A binder to this site on the bacillithiol system redox-active protein YtxJ, from a Saprospirales bacterium, had to cover a small hydrophobic patch while satisfying the carboxylates, amides and basic side chains around it. Burying such polar groups without a partner costs energy, and a charge that suits one may repel its neighbour. Mutations were applied to a nanobody (VHH) facing this surface, and each mutant was compared with the current lead. All structures and binding effects described here were inferred by computation, not observed in experiments.

Target sequence: MNRDHLPANWIKIVNESDLEDAIRISQDQPVFIFKHSTRCGISAHALYELEKWNEEYSEKVRVFFLDLLSYRPISNSIASNFKVPHQSPQLIGLMNGEAVHSISHSSINHADLNVFYRKMLPLTESH

Starting nanobody: DVQLQASGGGSVQAGGSLRLSCVASQNISDFMYVGWYRQVPGSQRERVALIVGDSISYAGSVEGRFTISRDNAKNSIYLQMNNLKPEDSAVYYCRAYEGRSYWGQGTQVTVSS

The predicted pose of the binder on its target:
């Protein structure tokens, strides 16, 4: 999928300041960072699955999108600073400034996204 | 393992100032971000101030009154708190993050009317 046709509510990461915004926003609400490879069929399918899932959850989570091939240094910064080994594609859940979960490859699908989102929520504070 | 030691809390009248310090046992220039949080009993910790890379941000309730800074040579993080209000009373915790969070033990700030 062409990154110029992303959902309007998604935020592109194109510099370190955008990554810093993702960290800040995650202090107050759930954040996804989605690493996407524009040359990978598995990543194209993951993008489709996340877009469909996010139609139902657009008010519940803020999605930040990273084009891996265009912004390799930022992808490396995410991996090193959050201690989440790089995968392509990869979805990282941020809560309270921390990477709390990640899923990659074919695990980025509608059913597993539901589970992933629920695991990000505090056990006693889903309201 | 990183240890953070917070200090500088105390009692002060409204309108007063305090400066909190947090000394790390290791090099703080290696952390992805550092910050100050505060907590009153029965509530969750809330973000007060963050340094993420070169960017600094504040909670709206303290903006213009509080200043976060860091001194990498002293492995220290500071919070200058000016024009203090009774609602600023809390235990203040410093935080440093690199792969996981490291928290200071907290320092009590009490602001009386």
């Amino acid at each position: 999928m062409n990154r110029d046709h992303l959902p309007a509510n998604w935020i592109k990461i194109v510099n370190e300041s955008d990554l810093e915004d993702a960290i800040r926003i995650s202090q107050d609400q759930p954040v996804f960072i989605f690493k996407h490879s524009t040359r990978c069929g598995i990543s194209a399918h993951a993008l489709y699955e996340l877009e469909k899932w996010n139609e139902e959850y657009s008010e519940k989570v803020r999605v930040f999108f990273l084009d891996l091939l265009s912004y390799r240094p930022i992808s490396n910064s995410i991996a090193s600073n959050f201690k989440v080994p790089h995968q392509s594609p990869q979805l990282i859940g941020l809560m309270n400034g921390e990477a709390v979960h990640s899923i990659s490859h074919s695990s980025i699908n509608h059913a597993d996204l539901n589970v992933f989102y629920r695991k990000m929520l505090p056990l006693t504070e889903s309201h | 393992d990183v240890q953070l030691q917070a200090s500088g809390g105390g009692s002060v009248q409204a309108g007063g100032s305090l400066r909190l310090s947090c000394v790390a046992s290791q090099n703080i220039s290696d952390f992805m971000y550092v910050g100050w949080y505060r907590q009153v009993p029965g509530s969750q910790r809330e973000r007060v101030a963050l340094i993420v890379g070169d960017s600094i941000s504040y909670a709206g309730s303290v903006e213009g009154r509080f200043t976060i800074s860091r001194d990498n040579a002293k492995n220290s993080i500071y919070l200058q708190m000016n024009n203090l209000k009774p609602e600023d009373s809390a235990v203040y915790y410093c935080r440093a993050y690199e792969g996981r969070s490291y928290w200071g033990q907290g320092t009590q700030v009490t602001v009386s009317s």

Residues were numbered sequentially along each chain, not by an antibody scheme. In the starting model, binder M32, Y33, V52 and Y97 covered the patch formed by target I23 and F82. CDR2 lay along the target helix bearing E20 and R24, while framework residues Y37 and R47 met target Q27 and D28. CDR3 reached target N81 to K83 and N96 to E98. Both chains had a glutamate at position 98.

According to the prediction, Y97W and G99E in CDR3 made the binder much worse at holding the target. Binder Y97 had rested against target F82 and E98, and binder G99 had formed a main-chain hydrogen bond with the backbone of target N81. The mutant could not be placed reliably, so its contacts were unknown. The larger indole or the new carboxylate may have crowded the loop, but their effects were not separated. The starting design remained the current lead.

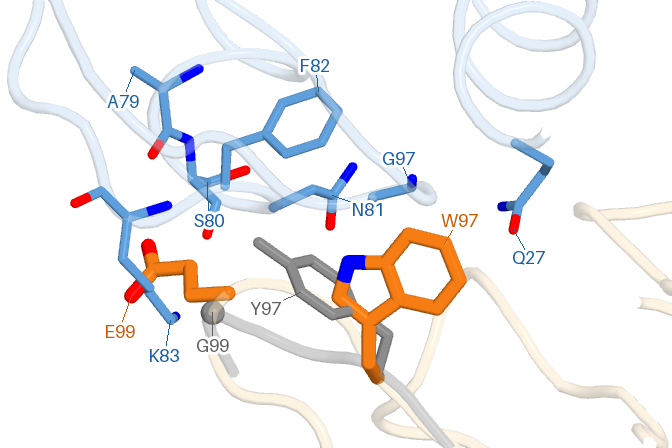
Y97W and G99E overlaid on the earlier pose near target N81, F82 and K83, with old side chains in gray, new ones in orange and target residues in blue. The close-ups each come from a single predicted structure, whose polar contacts are dashed; the text goes by what most predictions agree on, which may be fewer bonds.

Upon introduction of V52F in CDR2 and E98Q in CDR3, the complex was predicted to form far more readily. Binder F52 contacted target E20 and I23, as the valine had, but offered them a broader nonpolar surface. Binder Q98 exchanged a salt bridge to target K83 for hydrogen bonds to target N81 and the backbone of S80. An amide can donate to a backbone carbonyl, which a carboxylate cannot. Either change could have supplied the gain, which came even though binder R47 shifted toward target R24 and lost its salt bridge to D28. Both mutations were carried forward.

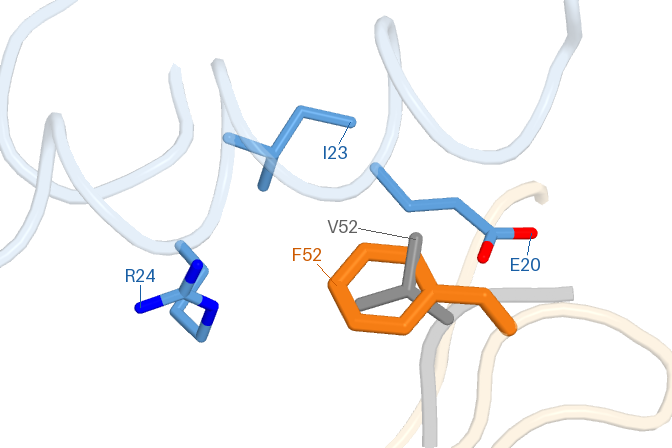
V52F beside target E20, I23 and R24.

S55K and S57Y in CDR2, when compared with the current lead, produced looser predicted binding. Binder S55 had hydrogen-bonded to target E20, whereas the lysine formed a salt bridge there and a hydrogen bond to target S17. Binder S57 had only grazed target R24, whereas the tyrosine lay against it and hydrogen-bonded to E20. Binder R47 lost its contact with R24. The added interactions may not have repaid the cost of ordering and desolvating a lysine, although neither mutation was tested alone. The pair was discarded.

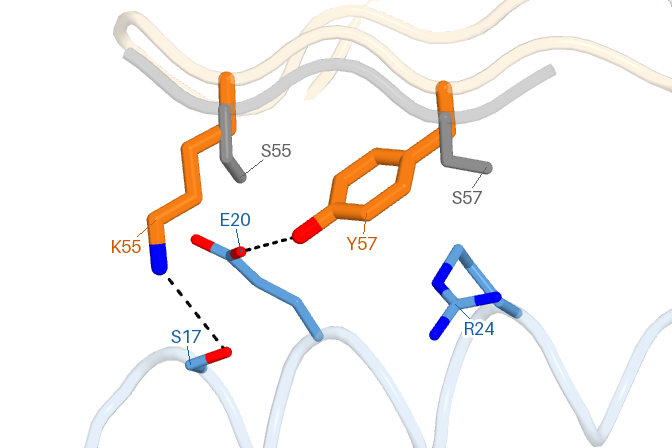
S55K and S57Y with target S17, E20 and R24.

Once G53S and S55K were introduced together, the binder was expected to bind more loosely. Binder position 53 made no persistent target contact as either glycine or serine. Binder K55 replaced the serine's hydrogen bond with salt bridges to target E20 and D21 and a hydrogen bond to S17, and binder F52 gained contact with target E16. The lysine was common to this setback and the previous one, suggesting that charge complementarity did not make up for losing a compact serine. The current lead was retained.

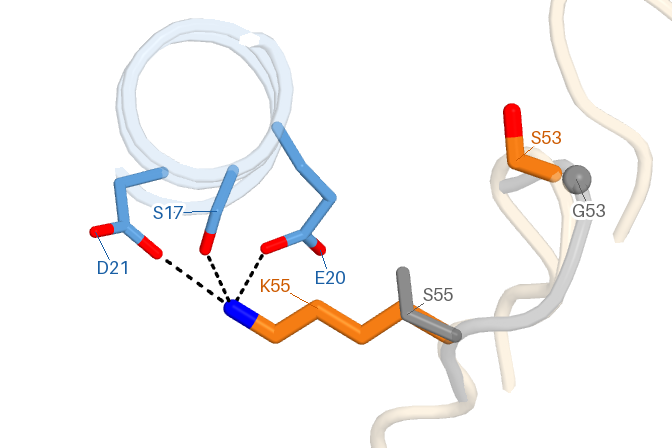
G53S and S55K with target S17, E20 and D21.

In the prediction, S57R alone left the binder far worse at holding the target. The serine had sat at the edge of target R24, and no dependable binding mode emerged with arginine in its place. Repulsion between two guanidinium groups was a plausible cause, despite the nearby target D21. The mutation was not kept.

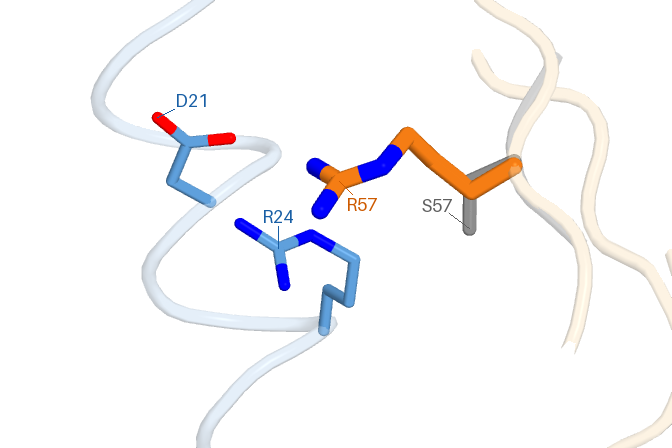
S57R superimposed on the earlier pose beside target D21 and R24.

With M32L in CDR1 and G53S, D54L and S57Y in CDR2, the modelled complex formed more readily. Binder D54 had made no lasting contact, but L54 packed against target E16, S17 and E20, and the backbone at binder positions 53, 54 and 55 now hydrogen-bonded to E20. Removing a carboxylate from beside this acidic stretch may have let the loop settle onto the helix. Binder Y57 lay against target R24 and hydrogen-bonded to D21, while binder L32 kept the methionine's contacts with target I23, N81 and F82 but not L19. Binder R47 also regained its salt bridge to target D28. No single mutation could be credited, and all four entered the current lead.

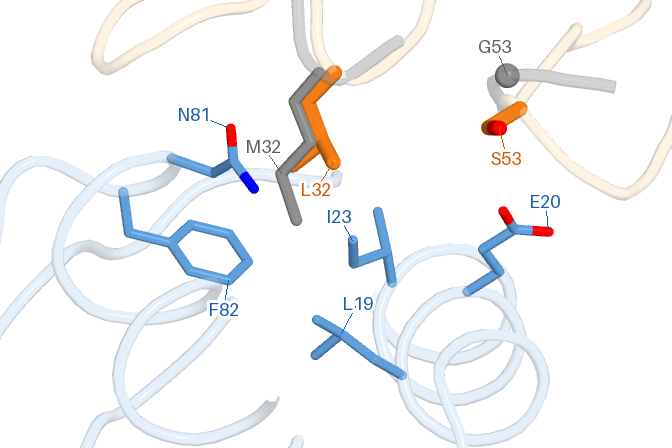
M32L and G53S with target L19, E20, I23, N81 and F82.

L54F, set against this new lead, produced roughly equivalent computed binding. The phenylalanine kept the packing against target E16 and E20 and the backbone hydrogen bond to E20, but no longer touched S17. Elsewhere, binder R47 picked up contacts with target Q27 and the backbone of R24. The larger ring apparently offered no net advantage, and L54 stayed.

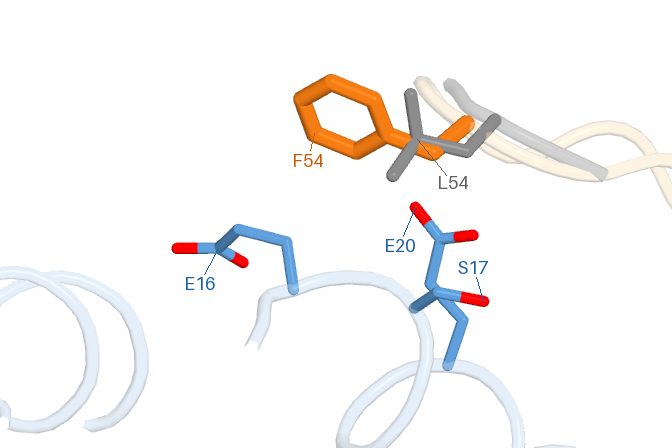
L54F next to target E16, S17 and E20.

With S53N in place, the binder was predicted to bind about as before. The asparagine preserved the backbone hydrogen bond to target E20 and added a hydrogen bond to target E16. Such a bond often gains little at a protein surface, because it replaces similar bonds to water. The current lead kept S53.

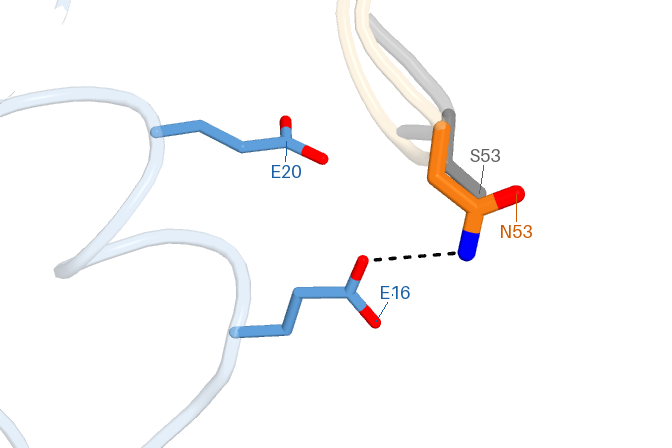
S53N with target E16 and E20.

By the prediction, R95H in CDR3 made the binder much worse at holding the target. Binder R95 had formed both a salt bridge to target E98 and a hydrogen bond to the backbone of target N96. Histidine is shorter and mostly neutral, so it probably could not serve both partners, and the mutant had no well-defined position on the target. R95 was retained.

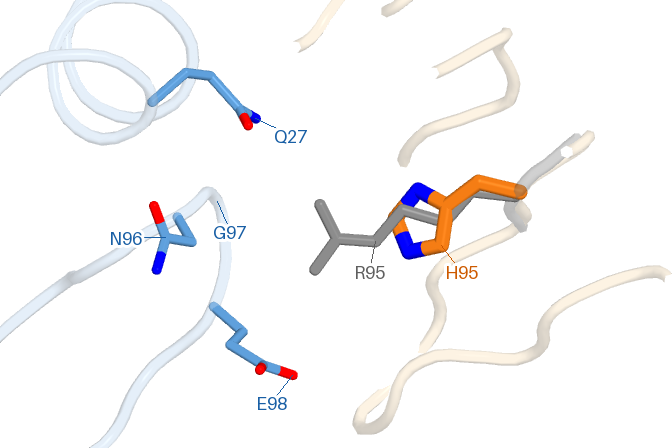
R95H overlaid on the earlier pose near target Q27, N96, G97 and E98.

Upon the double mutation Y57K and Y97N, the complex was computed to form far less readily. Binder Y57 had engaged target D21 and R24, and binder Y97 had covered target F82 and E98. The mutant's placement was too uncertain to assign contacts. A lysine near target R24 would repeat the charge conflict suspected for S57R, and an asparagine would offer little cover for target F82. Either could have contributed, and both tyrosines stayed.

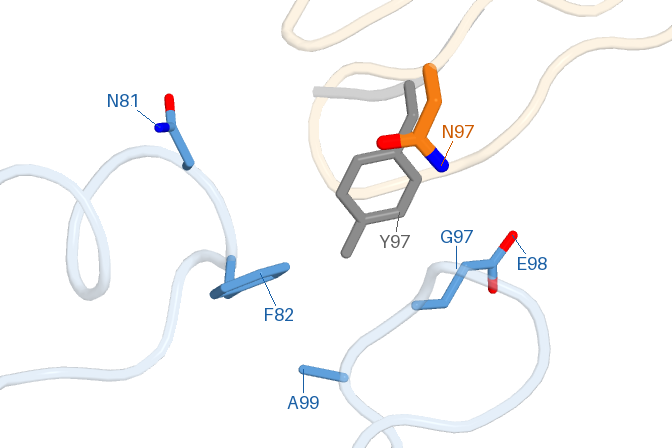
Y97N with target N81, F82, G97, E98 and A99.

The reversions F52V and Q98E, relative to the current lead, produced looser predicted binding. Binder E98 returned to its salt bridge with target K83 and gave up the glutamine's contacts with N81. Binder V52 still touched target E20 and I23, but binder S53 lost its backbone hydrogen bond to E20, and binder L54 withdrew from target E16 and S17. The result supported F52 and Q98 as a pair, and both were kept.

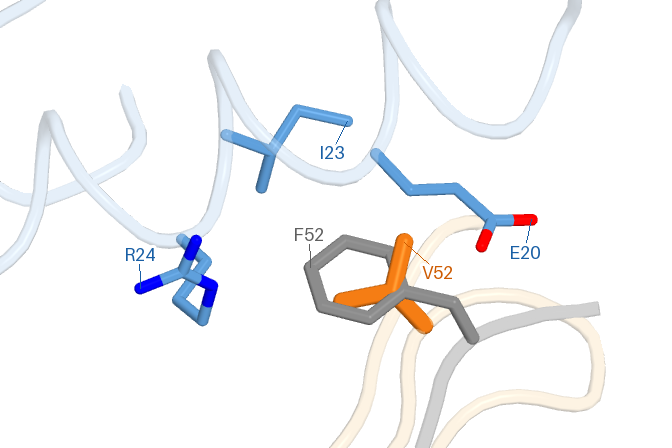
F52V beside target E20, I23 and R24.

Once G99H was introduced, the binder was expected to bind much more loosely. The histidine preserved the main-chain hydrogen bond to target N81, added a hydrogen bond to the backbone of target S80 and leaned on K83, while binder Q98 lost its hydrogen bond to N81. These contacts hardly explained so large a drop. Glycine may have allowed a loop geometry that side chains disturbed, which would also fit the earlier mutant containing G99E. The glycine stayed.

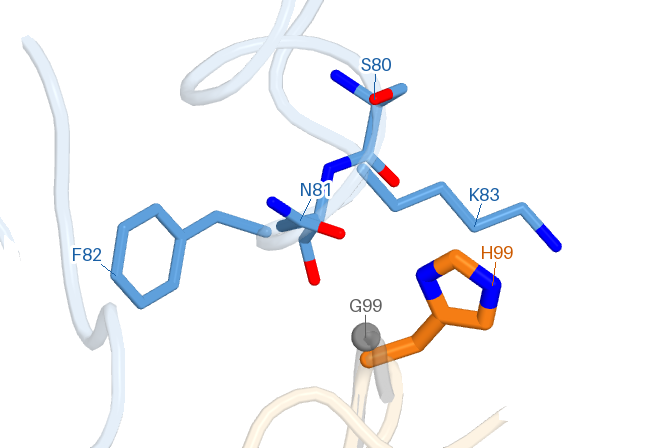
G99H with target S80, N81, F82 and K83.

According to the model, S55F made the binder far worse at holding the target. Binder S55 had hydrogen-bonded to target E20 through both its backbone and its hydroxyl, and no credible complex was obtained with phenylalanine. Together with the two lysine mutants, this suggested that the position needed a small polar side chain. The mutation was dropped.

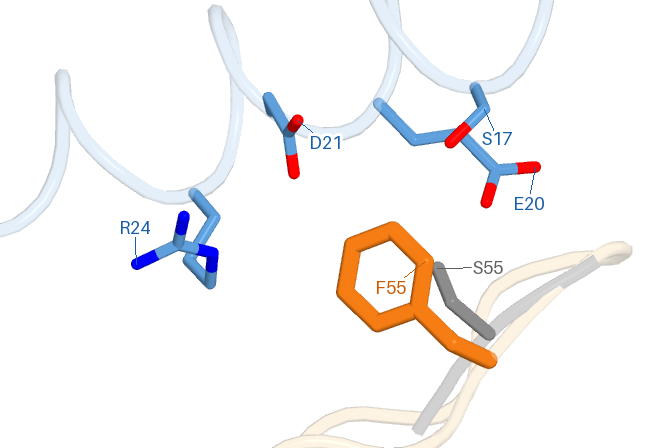
S55F near target S17, E20, D21 and R24.

With the reversions L32M and F52V, the complex was predicted to form less readily. Binder M32 regained contact with target L19, and V52 kept those with target E20 and I23. As in the other mutant carrying F52V, binder S53 lost its bond to E20 and binder L54 left target E16 and S17. This recurrence suggested that F52 helped to position the neighbouring loop, although it was never reverted alone. The current lead was unchanged.

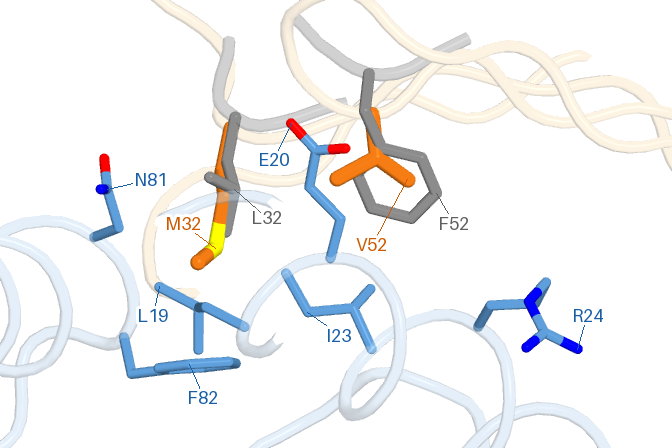
L32M and F52V with target L19, E20, I23, N81 and F82.

V34M in CDR1, when compared with the current lead, produced tighter predicted binding. Neither valine nor methionine touched the target consistently, and the only added contact was between binder R47 and target Q27. The contacts therefore did not clearly account for the gain, which may have reflected altered packing within the nanobody. M34 was carried forward.

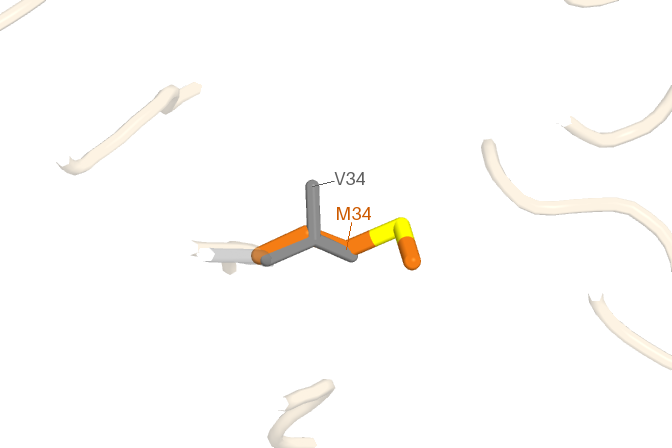
V34M in the binder, with no target residue close enough to be drawn.

After the mutation Y97F, the binder was computed to bind essentially as before. The ring still rested against target F82 and E98, but the hydrogen bond to the backbone of target A99 was lost. Aromatic packing thus appeared to matter more than the hydroxyl. Y97 was left in place.

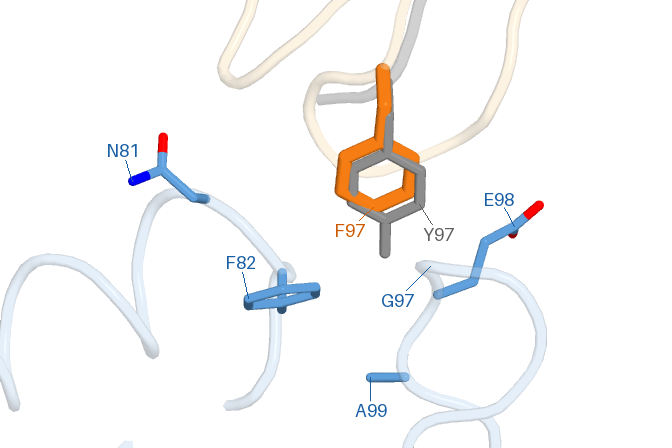
Y97F with target N81, F82, G97, E98 and A99.

The best design overall carried M32L, V34M, V52F, G53S, D54L, S57Y and E98Q. Its interface was modelled with confidence, and it was predicted to bind far better than the starting nanobody.

Final sequence: DVQLQASGGGSVQAGGSLRLSCVASQNISDFLYMGWYRQVPGSQRERVALIFSLSIYYAGSVEGRFTISRDNAKNSIYLQMNNLKPEDSAVYYCRAYQGRSYWGQGTQVTVSS

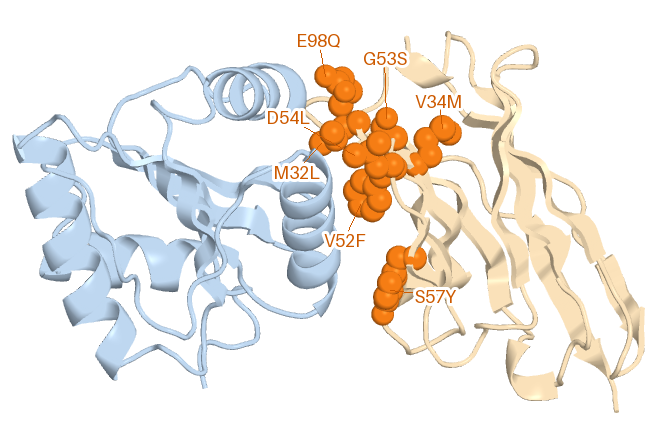
The whole final complex, with the target in pale blue, the binder in pale orange and side chains that differ from the start as orange spheres.

Overall, the predictions favored nonpolar cover for target I23 and F82, supplied by binder L32, Y33, F52 and either tyrosine or phenylalanine at 97. Along the acidic part of the target helix, they favored a CDR2 whose backbone hydrogen-bonded to target E20, with serine or asparagine at 53, leucine or phenylalanine at 54 and serine at 55. The preferred combination also placed binder Y57 against target R24 and a methionine at binder position 34, outside the contact surface. In CDR3, they favored R95 paired with target E98, and a neutral Q98 and G99 against target N81. They disfavored long or bulky side chains at binder position 55, positive charge at 57, histidine at 95 and replacement of G99. Tryptophan and asparagine at 97 were also suspect, though each was tested only alongside another mutation. Extra salt bridges and hydrogen bonds did not by themselves signal tighter predicted binding.